A nanobody against an AlpA family transcriptional regulator

The starting design is a 115-residue nanobody that sets all three of its CDR loops against an AlpA family transcriptional regulator from Nitrosomonadales. Every structure and binding effect described here is computed, and none has been measured.

Target sequence: MQSNLLQSVPAHGQQHQVIDYLITRKTVEKLSGLSRATIYRLIKAGKFPRPLSIGSGAVRWRQSDVVAWQQSLSATV

Starting design: QLQLVESGGGLVQAGGSMRLSCAASRNIIDIIMGWHRQAPGKQRELVARILNTKPDYADSVKGRFTISRDNTKNTVYLQMNSLKVEDTAVYYCAAHDLLTWETYWGQGTQVTVSS

The two are predicted to dock like this:
């Protein structure tokens, strides 16, 4: 029972539309308002989600991680 | 560790304009700067905040207020246009340091809008 969808359903599992996009640094900058330099300083300090490697030297962020970070800001300022 | 000094408040007639300033005691890189206000008998509410160049506004002030920052002067501004009596409040500058996760507040400046 889920209040709305209580299912562990392979027949329906792939249709539920919770998409967690992998986004580029440029998109992270746009969504967060952070500059590239600030993003990497915060990552080094453990204050921003680290990116995922997708091969060939490219990295991406999970959109949900960035949104969660933004939500923590809304609670403070 | 970070001191904030507001200035620019005072008395203004409805429909008028006023600009608030907030000077920080050190650079504001990696700091979210913002303005909050508290009217008598009400809870303090966010008015506007800015991270880098990305502003965010309370619905009640959108289109009338503009936040901006000058990193070379460690200063943030709130330009308030088309002022209404309900904008009367003490306005507080706030800073949230993204590296330390600490929040700092100024002492506030009174804005009074008369009809």
């Amino acid at each position: 029972m889920q209040s709305n969808l209580l299912q562990s359903v392979p027949a329906h599992g792939q249709q539920h539309q919770v998409i967690d996009y992998l986004i580029t640094r440029k998109t992270v900058e746009k969504l967060s308002g952070l500059s590239r330099a600030t993003i990497y300083r915060l990552i080094k300090a453990g204050k921003f989600p680290r990116p995922l490697s997708i091969g060939s030297g490219a990295v991406r962020w999970r959109q949900s991680d960035v949104v969660a970070w933004q939500q923590s800001l809304s609670a403070t300022v | 560790q970070l001191q904030l000094v507001e200035s620019g408040g005072g008395l203004v007639q409805a429909g008028g304009s006023m600009r608030l300033s907030c000077a920080a005691s050190r650079n504001i890189i990696d700091i979210i700067m913002g303005w909050h206000r508290q009217a008598p008998g009400k809870q303090r509410e966010l008015v506007a905040r800015i991270l880098n160049t990305k502003p965010d506004y309370a619905d009640s002030v959108k289109g009338r207020f503009t936040i901006s920052r000058d990193n070379t002067k460690n200063t943030v501004y709130l330009q308030m246009n088309s002022l209404k009596v309900e904008d009367t409040a003490v306005y507080y500058c706030a800073a949230h340091d993204l590296l330390t996760w600490e929040t700092y507040w100024g002492q506030g400046t009174q804005v009074t809008v008369s009809s």

Residues are numbered sequentially along each chain, without an antibody numbering scheme. In the binder's CDR1, D30 hydrogen bonds to target T38 and forms a salt bridge with target R41, while I32 rests on target L73 and V77. In CDR2, R49 bonds to the backbone of target V77, L51 lies against target G33 and L34, and K54 also meets G33. CDR3 places H96 against target T76 and V77, L98 against target L42 and W69, L99 against target R41 and L42, and W101 against target S72 and L73.

Each design is made from, and compared with, the best sequence so far, called the parent sequence.

The first design changes L to Y at position 99, where the leucine touches target R41 and L42. In this binder, the substitution is predicted to impair binding. The variant has no reliably modelled pose, so its contacts are unknown, but a rigid aromatic ring may fit this helix surface less well than leucine.

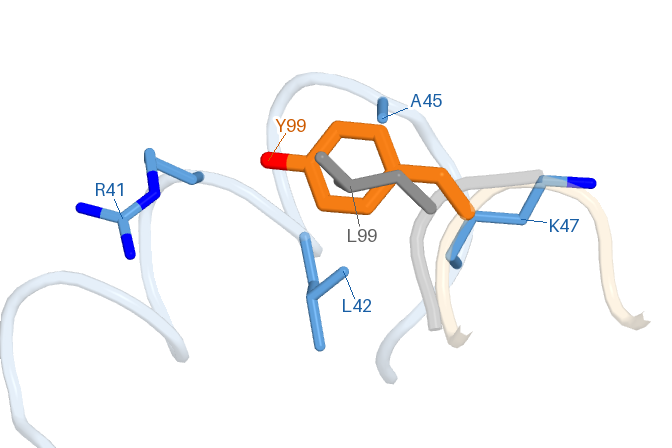
L to Y at position 99, with the old side chain gray, the new one orange, and target R41, L42, A45 and K47 blue. Dashes in these pictures mark polar contacts in a single prediction; the description keeps to bonds found in a majority of the models.

The next design combines D to Q at position 30 with K to W at position 54, replacing residues that meet target T38 and R41, and target G33, respectively. Against the target, it is predicted to perform far worse than the parent sequence. No dependable pose emerges. Glutamine cannot keep the salt bridge and tryptophan is bulky, but their effects cannot be separated.

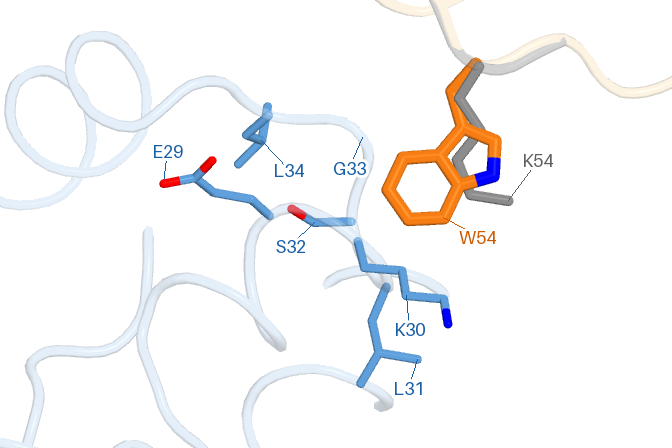
K to W at position 54, overlaid on the parent's pose beside target residues E29 to L34.

Another design changes L to K at position 99, the leucine lying on target R41 and L42. Evaluated computationally, this hurts binding badly. The lysine cannot be placed with confidence, though a positive charge near target R41 and poorer hydrophobic cover for L42 are plausible costs.

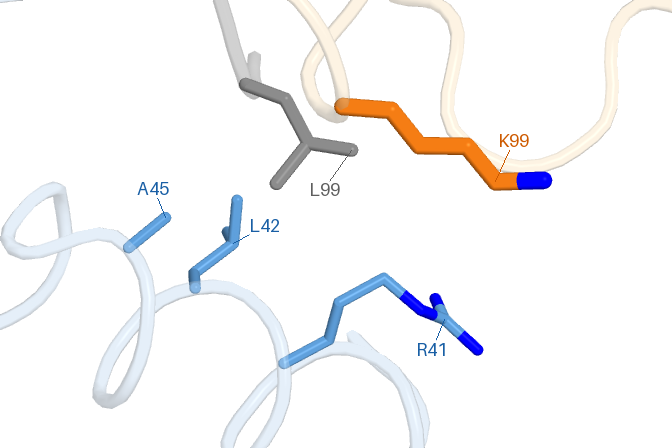
L to K at position 99, with target R41, L42 and A45.

One residue earlier, L to D at position 98 replaces the side chain touching target L42 and W69. This design is expected to bind far more loosely than the parent sequence. Its geometry is uncertain, but burying a carboxylate against these hydrophobic residues would probably cost it water with little in return.

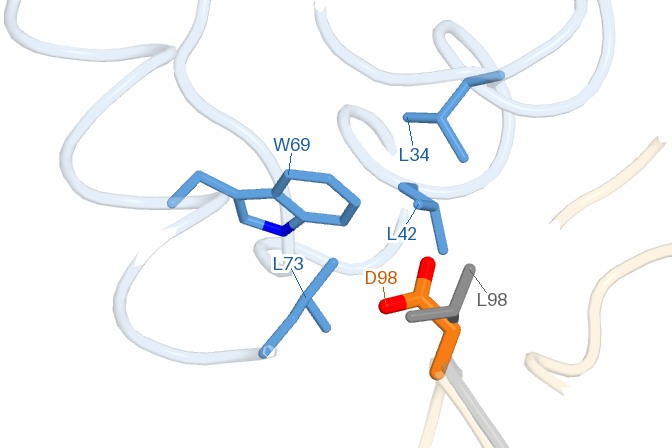
L to D at position 98, overlaid on the parent's pose among target L34, L42, W69 and L73.

K to L at position 54 comes together with L to F at position 98. The lysine touches target G33, and the original leucine touches target L42 and W69. Introducing the pair severely impairs predicted binding. There is no trustworthy pose, and the lost charge, the larger ring or both could be responsible.

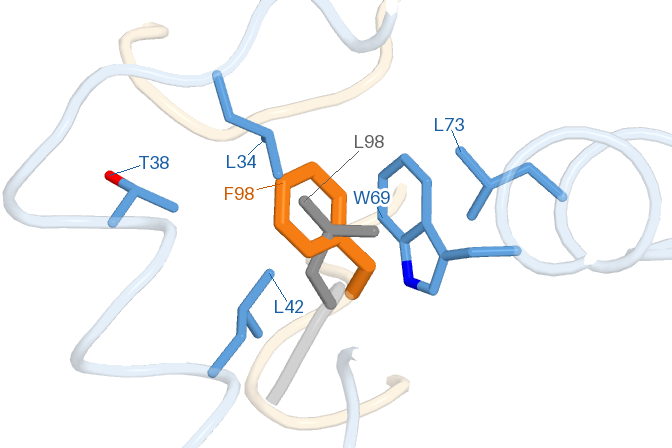
L to F at position 98, with target L34, T38, L42, W69 and L73.

K to Q at position 54 changes only the residue beside target G33. The variant performs worse than the parent sequence in the prediction. Its contacts are unresolved, but glutamine remains fairly long and polar, which suggests that lysine's charge or extra reach contributes.

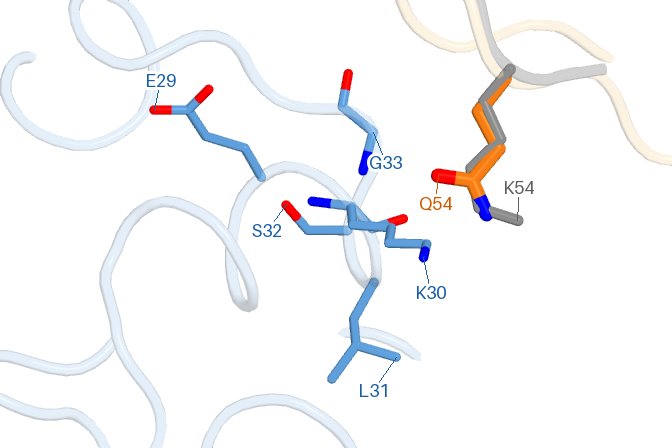
K to Q at position 54, beside target residues E29 to G33.

D to K at position 30 replaces the aspartate that bonds to target T38 and pairs with target R41. In modelling, this hurts binding greatly. No reliable pose results. The likely reason is that reversing the charge turns attraction to R41 into repulsion and removes a hydrogen bond acceptor for T38.

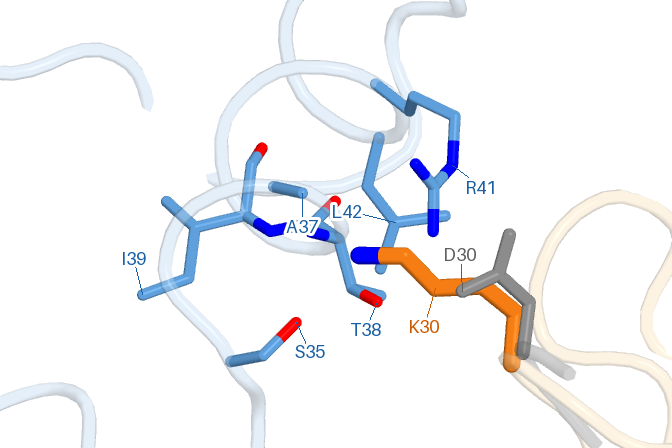
D to K at position 30, overlaid on the parent's pose near target S35, T38, R41 and L42.

The next design pairs K to R at position 54, beside target G33, with H to Y at position 96, against target T76 and V77. Its predicted binding is about the same as that of the parent sequence, so neither substitution is carried forward. Both new residues keep those contacts, and the arginine adds a hydrogen bond to the backbone of target K30. Elsewhere, the backbone of binder L99 gains a bond to target K47, while binder W101 loses target L73. Both substitutions may be tolerated, or one may offset the other.

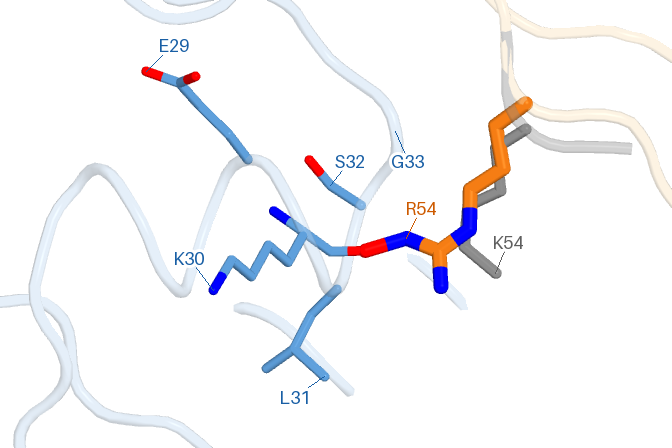
K to R at position 54, beside target residues E29 to G33.

K to N at position 54 again replaces the lysine resting on target G33. On its own, the substitution is predicted to impair binding. The pose is uncertain, but the result matches that of glutamine and supports a preference for a long, positively charged side chain near the target's backbone carbonyls.

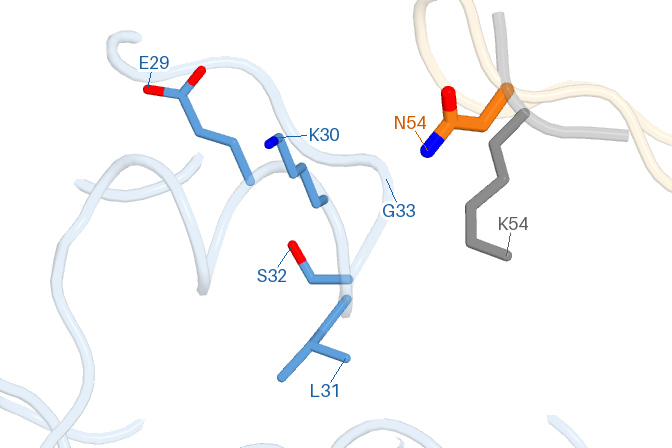
K to N at position 54, beside target residues E29 to G33.

L to G at position 99 removes the side chain that meets target R41 and L42. The modelled variant performs far worse than the parent sequence. It has no well-defined pose, and glycine presumably gives up packing while loosening CDR3. With tyrosine and lysine also disfavored, this site appears to suit a medium-sized hydrophobic residue.

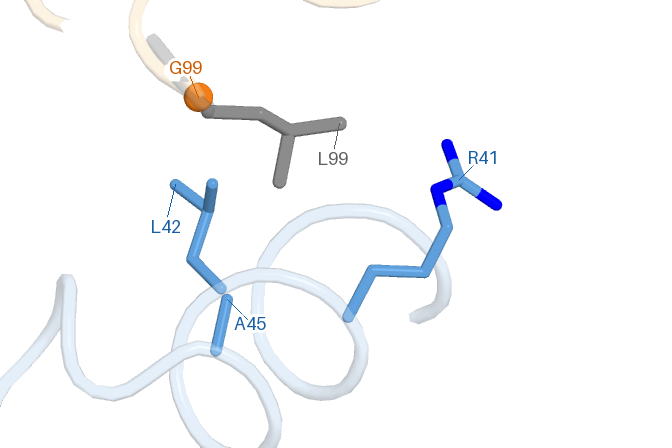
L to G at position 99, overlaid on the parent's pose near target R41, L42 and A45.

H to N at position 96 replaces the ring lying against target T76 and V77. When evaluated, this sharply hurts predicted binding. New contacts cannot be assigned. Since tyrosine is accommodated here in a paired design, a ring may supply a packing surface that the smaller amide lacks.

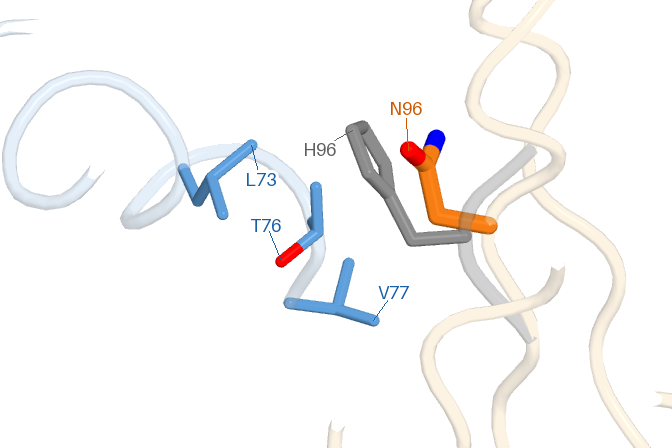
H to N at position 96, with target L73, T76 and V77.

L to W at position 98 enlarges the residue touching target L42 and W69. The prediction is for much looser binding than the parent sequence. No pose is dependable, but the poor results for both tryptophan and aspartate suggest that shape matters here as well as hydrophobicity.

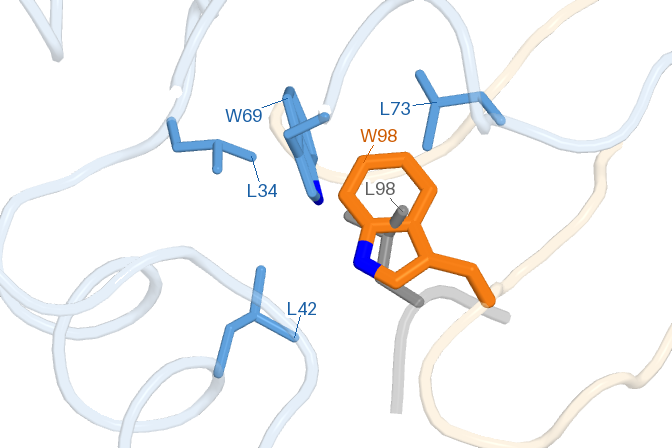
L to W at position 98, with target L34, L42, W69 and L73.

D to L at position 30 is combined with L to Y at position 98. The aspartate engages target T38 and R41, and the original leucine meets target L42 and W69. Together, the substitutions are predicted to impair binding severely. The complex cannot be placed reliably, and either the missing acid or the added bulk could explain the loss. The starting design remains the parent sequence.

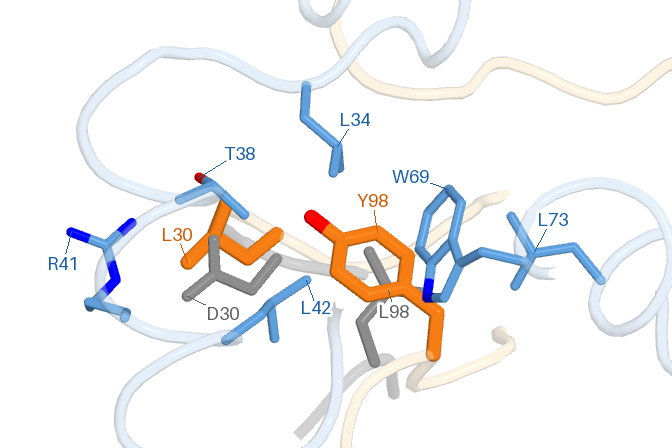
L to Y at position 98 and D to L at position 30, overlaid on the parent's pose near target T38, R41, L42 and W69.

In CDR2, N to S at position 52 replaces an asparagine that only grazes target G33 and S35. This variant is predicted to perform far better than the parent sequence and takes its place. The serine's backbone hydrogen bonds to that of target G33, and the residue also lies against target L34 and S35 and bonds to the S35 backbone. Binder W101 gains contact with target T76. Serine probably lets CDR2 settle against this target loop in a way that asparagine's geometry does not.

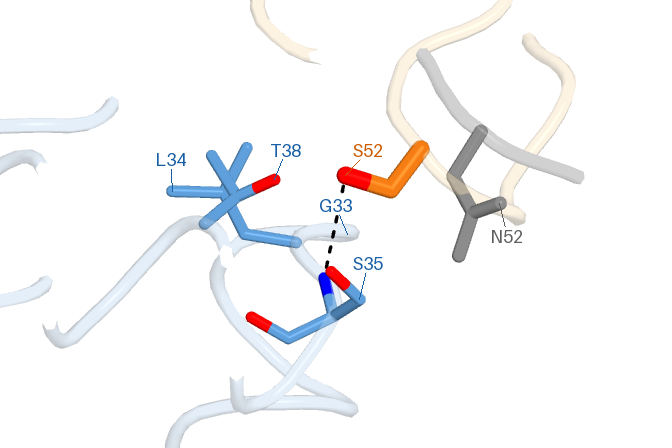
N to S at position 52, with target G33, L34, S35 and T38.

On that background, I to L at position 32 comes with T to N at position 103. In this parent, the isoleucine touches target L73 and the threonine just brushes target T76. The pair helps computed binding, and both substitutions are carried forward. Binder L32 touches target L73 and V77, while binder N103 and framework H36 also meet V77. Binder R49 now rests on target L73 and bonds to its backbone. In exchange, binder L51 loses target G33, and binder S52 loses target L34 and its backbone-to-backbone bond with G33. Closer enclosure of the target's C-terminal valine may outweigh those losses, though neither substitution can be credited alone.

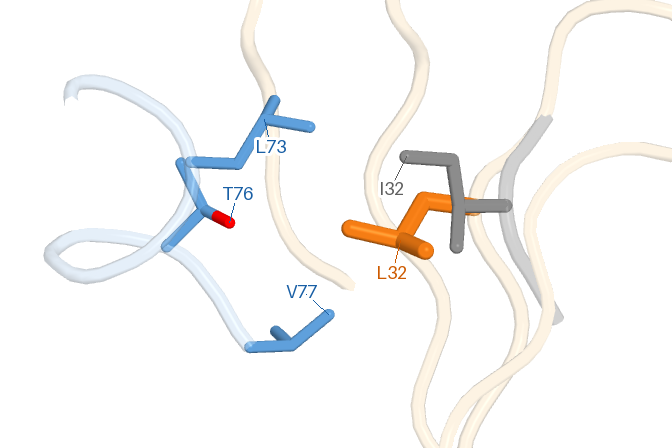
I to L at position 32, with target L73, T76 and V77.

S to Q at position 52 replaces a serine that, as modelled in the current parent, has a hydrogen bond to the backbone of target G33. The design is expected to bind more tightly and becomes the parent sequence. The glutamine lies against target L34 and T38 and hydrogen bonds to T38 and the S35 backbone. Small size therefore cannot be the whole explanation for serine's advantage over asparagine. Glutamine's extra methylene probably lets its amide reach partners that asparagine's cannot.

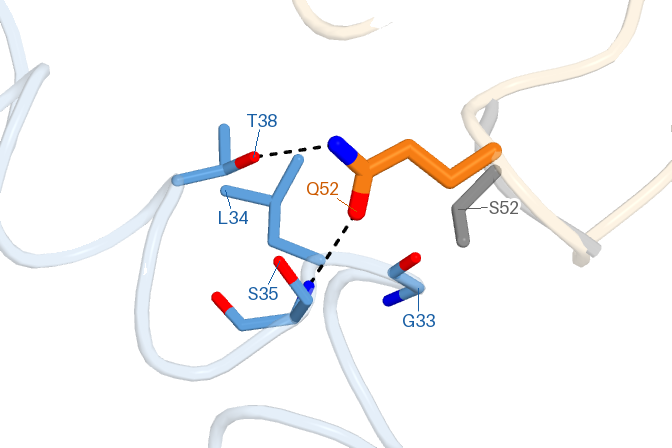
S to Q at position 52, with target G33, L34, S35 and T38.

In CDR1, I to E at position 29 replaces a residue in only marginal contact with target T38 and R41. The substitution has no appreciable effect on predicted binding and is not kept. The glutamate forms a salt bridge with target R41, and binder W101 gains contact with target K47. These gains do not explain the flat result, although another acid may add little where binder D30 already pairs with R41.

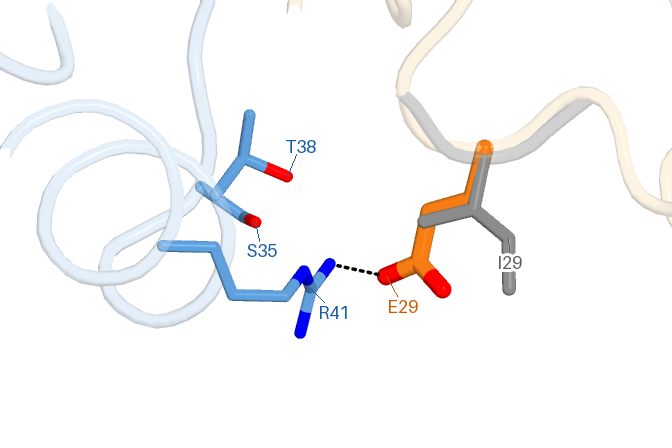
I to E at position 29, with target S35, T38 and R41.

The best design overall carries I to L at position 32, N to Q at position 52 and T to N at position 103. Its interface is modelled with confidence, and its predicted binding is far better than that of the starting design.

Final design: QLQLVESGGGLVQAGGSMRLSCAASRNIIDILMGWHRQAPGKQRELVARILQTKPDYADSVKGRFTISRDNTKNTVYLQMNSLKVEDTAVYYCAAHDLLTWENYWGQGTQVTVSS

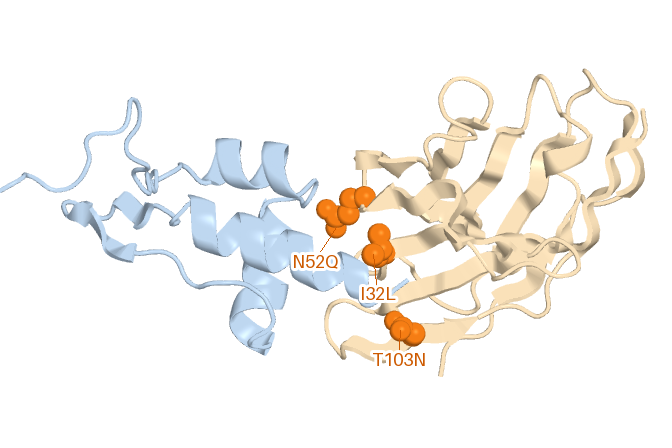
The whole final complex, with the target pale blue, the binder pale orange, and the changed binder side chains L32, Q52 and N103 as orange spheres.

The predictions favor a binder that covers the target's hydrophobic surface around L42 and W69 with leucines at positions 98 and 99, and meets target T38 and R41 with aspartate at position 30. Along the target's G33 to T38 stretch, they favor a residue at binder position 52 that can make well-placed hydrogen bonds, with glutamine the best of those tried. Binder position 54 appears to suit a long, positive side chain, and its lysine bonds to the backbone of target L31 in the final design. Around target L73, T76 and V77, the favored arrangement has a ring at binder position 96 and L32 together with N103, supported by binder H36, R49, A94 and W101.

The predictions argue against aspartate or a bulky aromatic at binder position 98, against tyrosine, lysine or glycine at 99, and against reversing the charge at 30. They also disfavor neutral amides at 54 and asparagine at 52 or 96. An added hydrogen bond or salt bridge does not by itself ensure a predicted gain, so each is best judged by how the whole interface responds.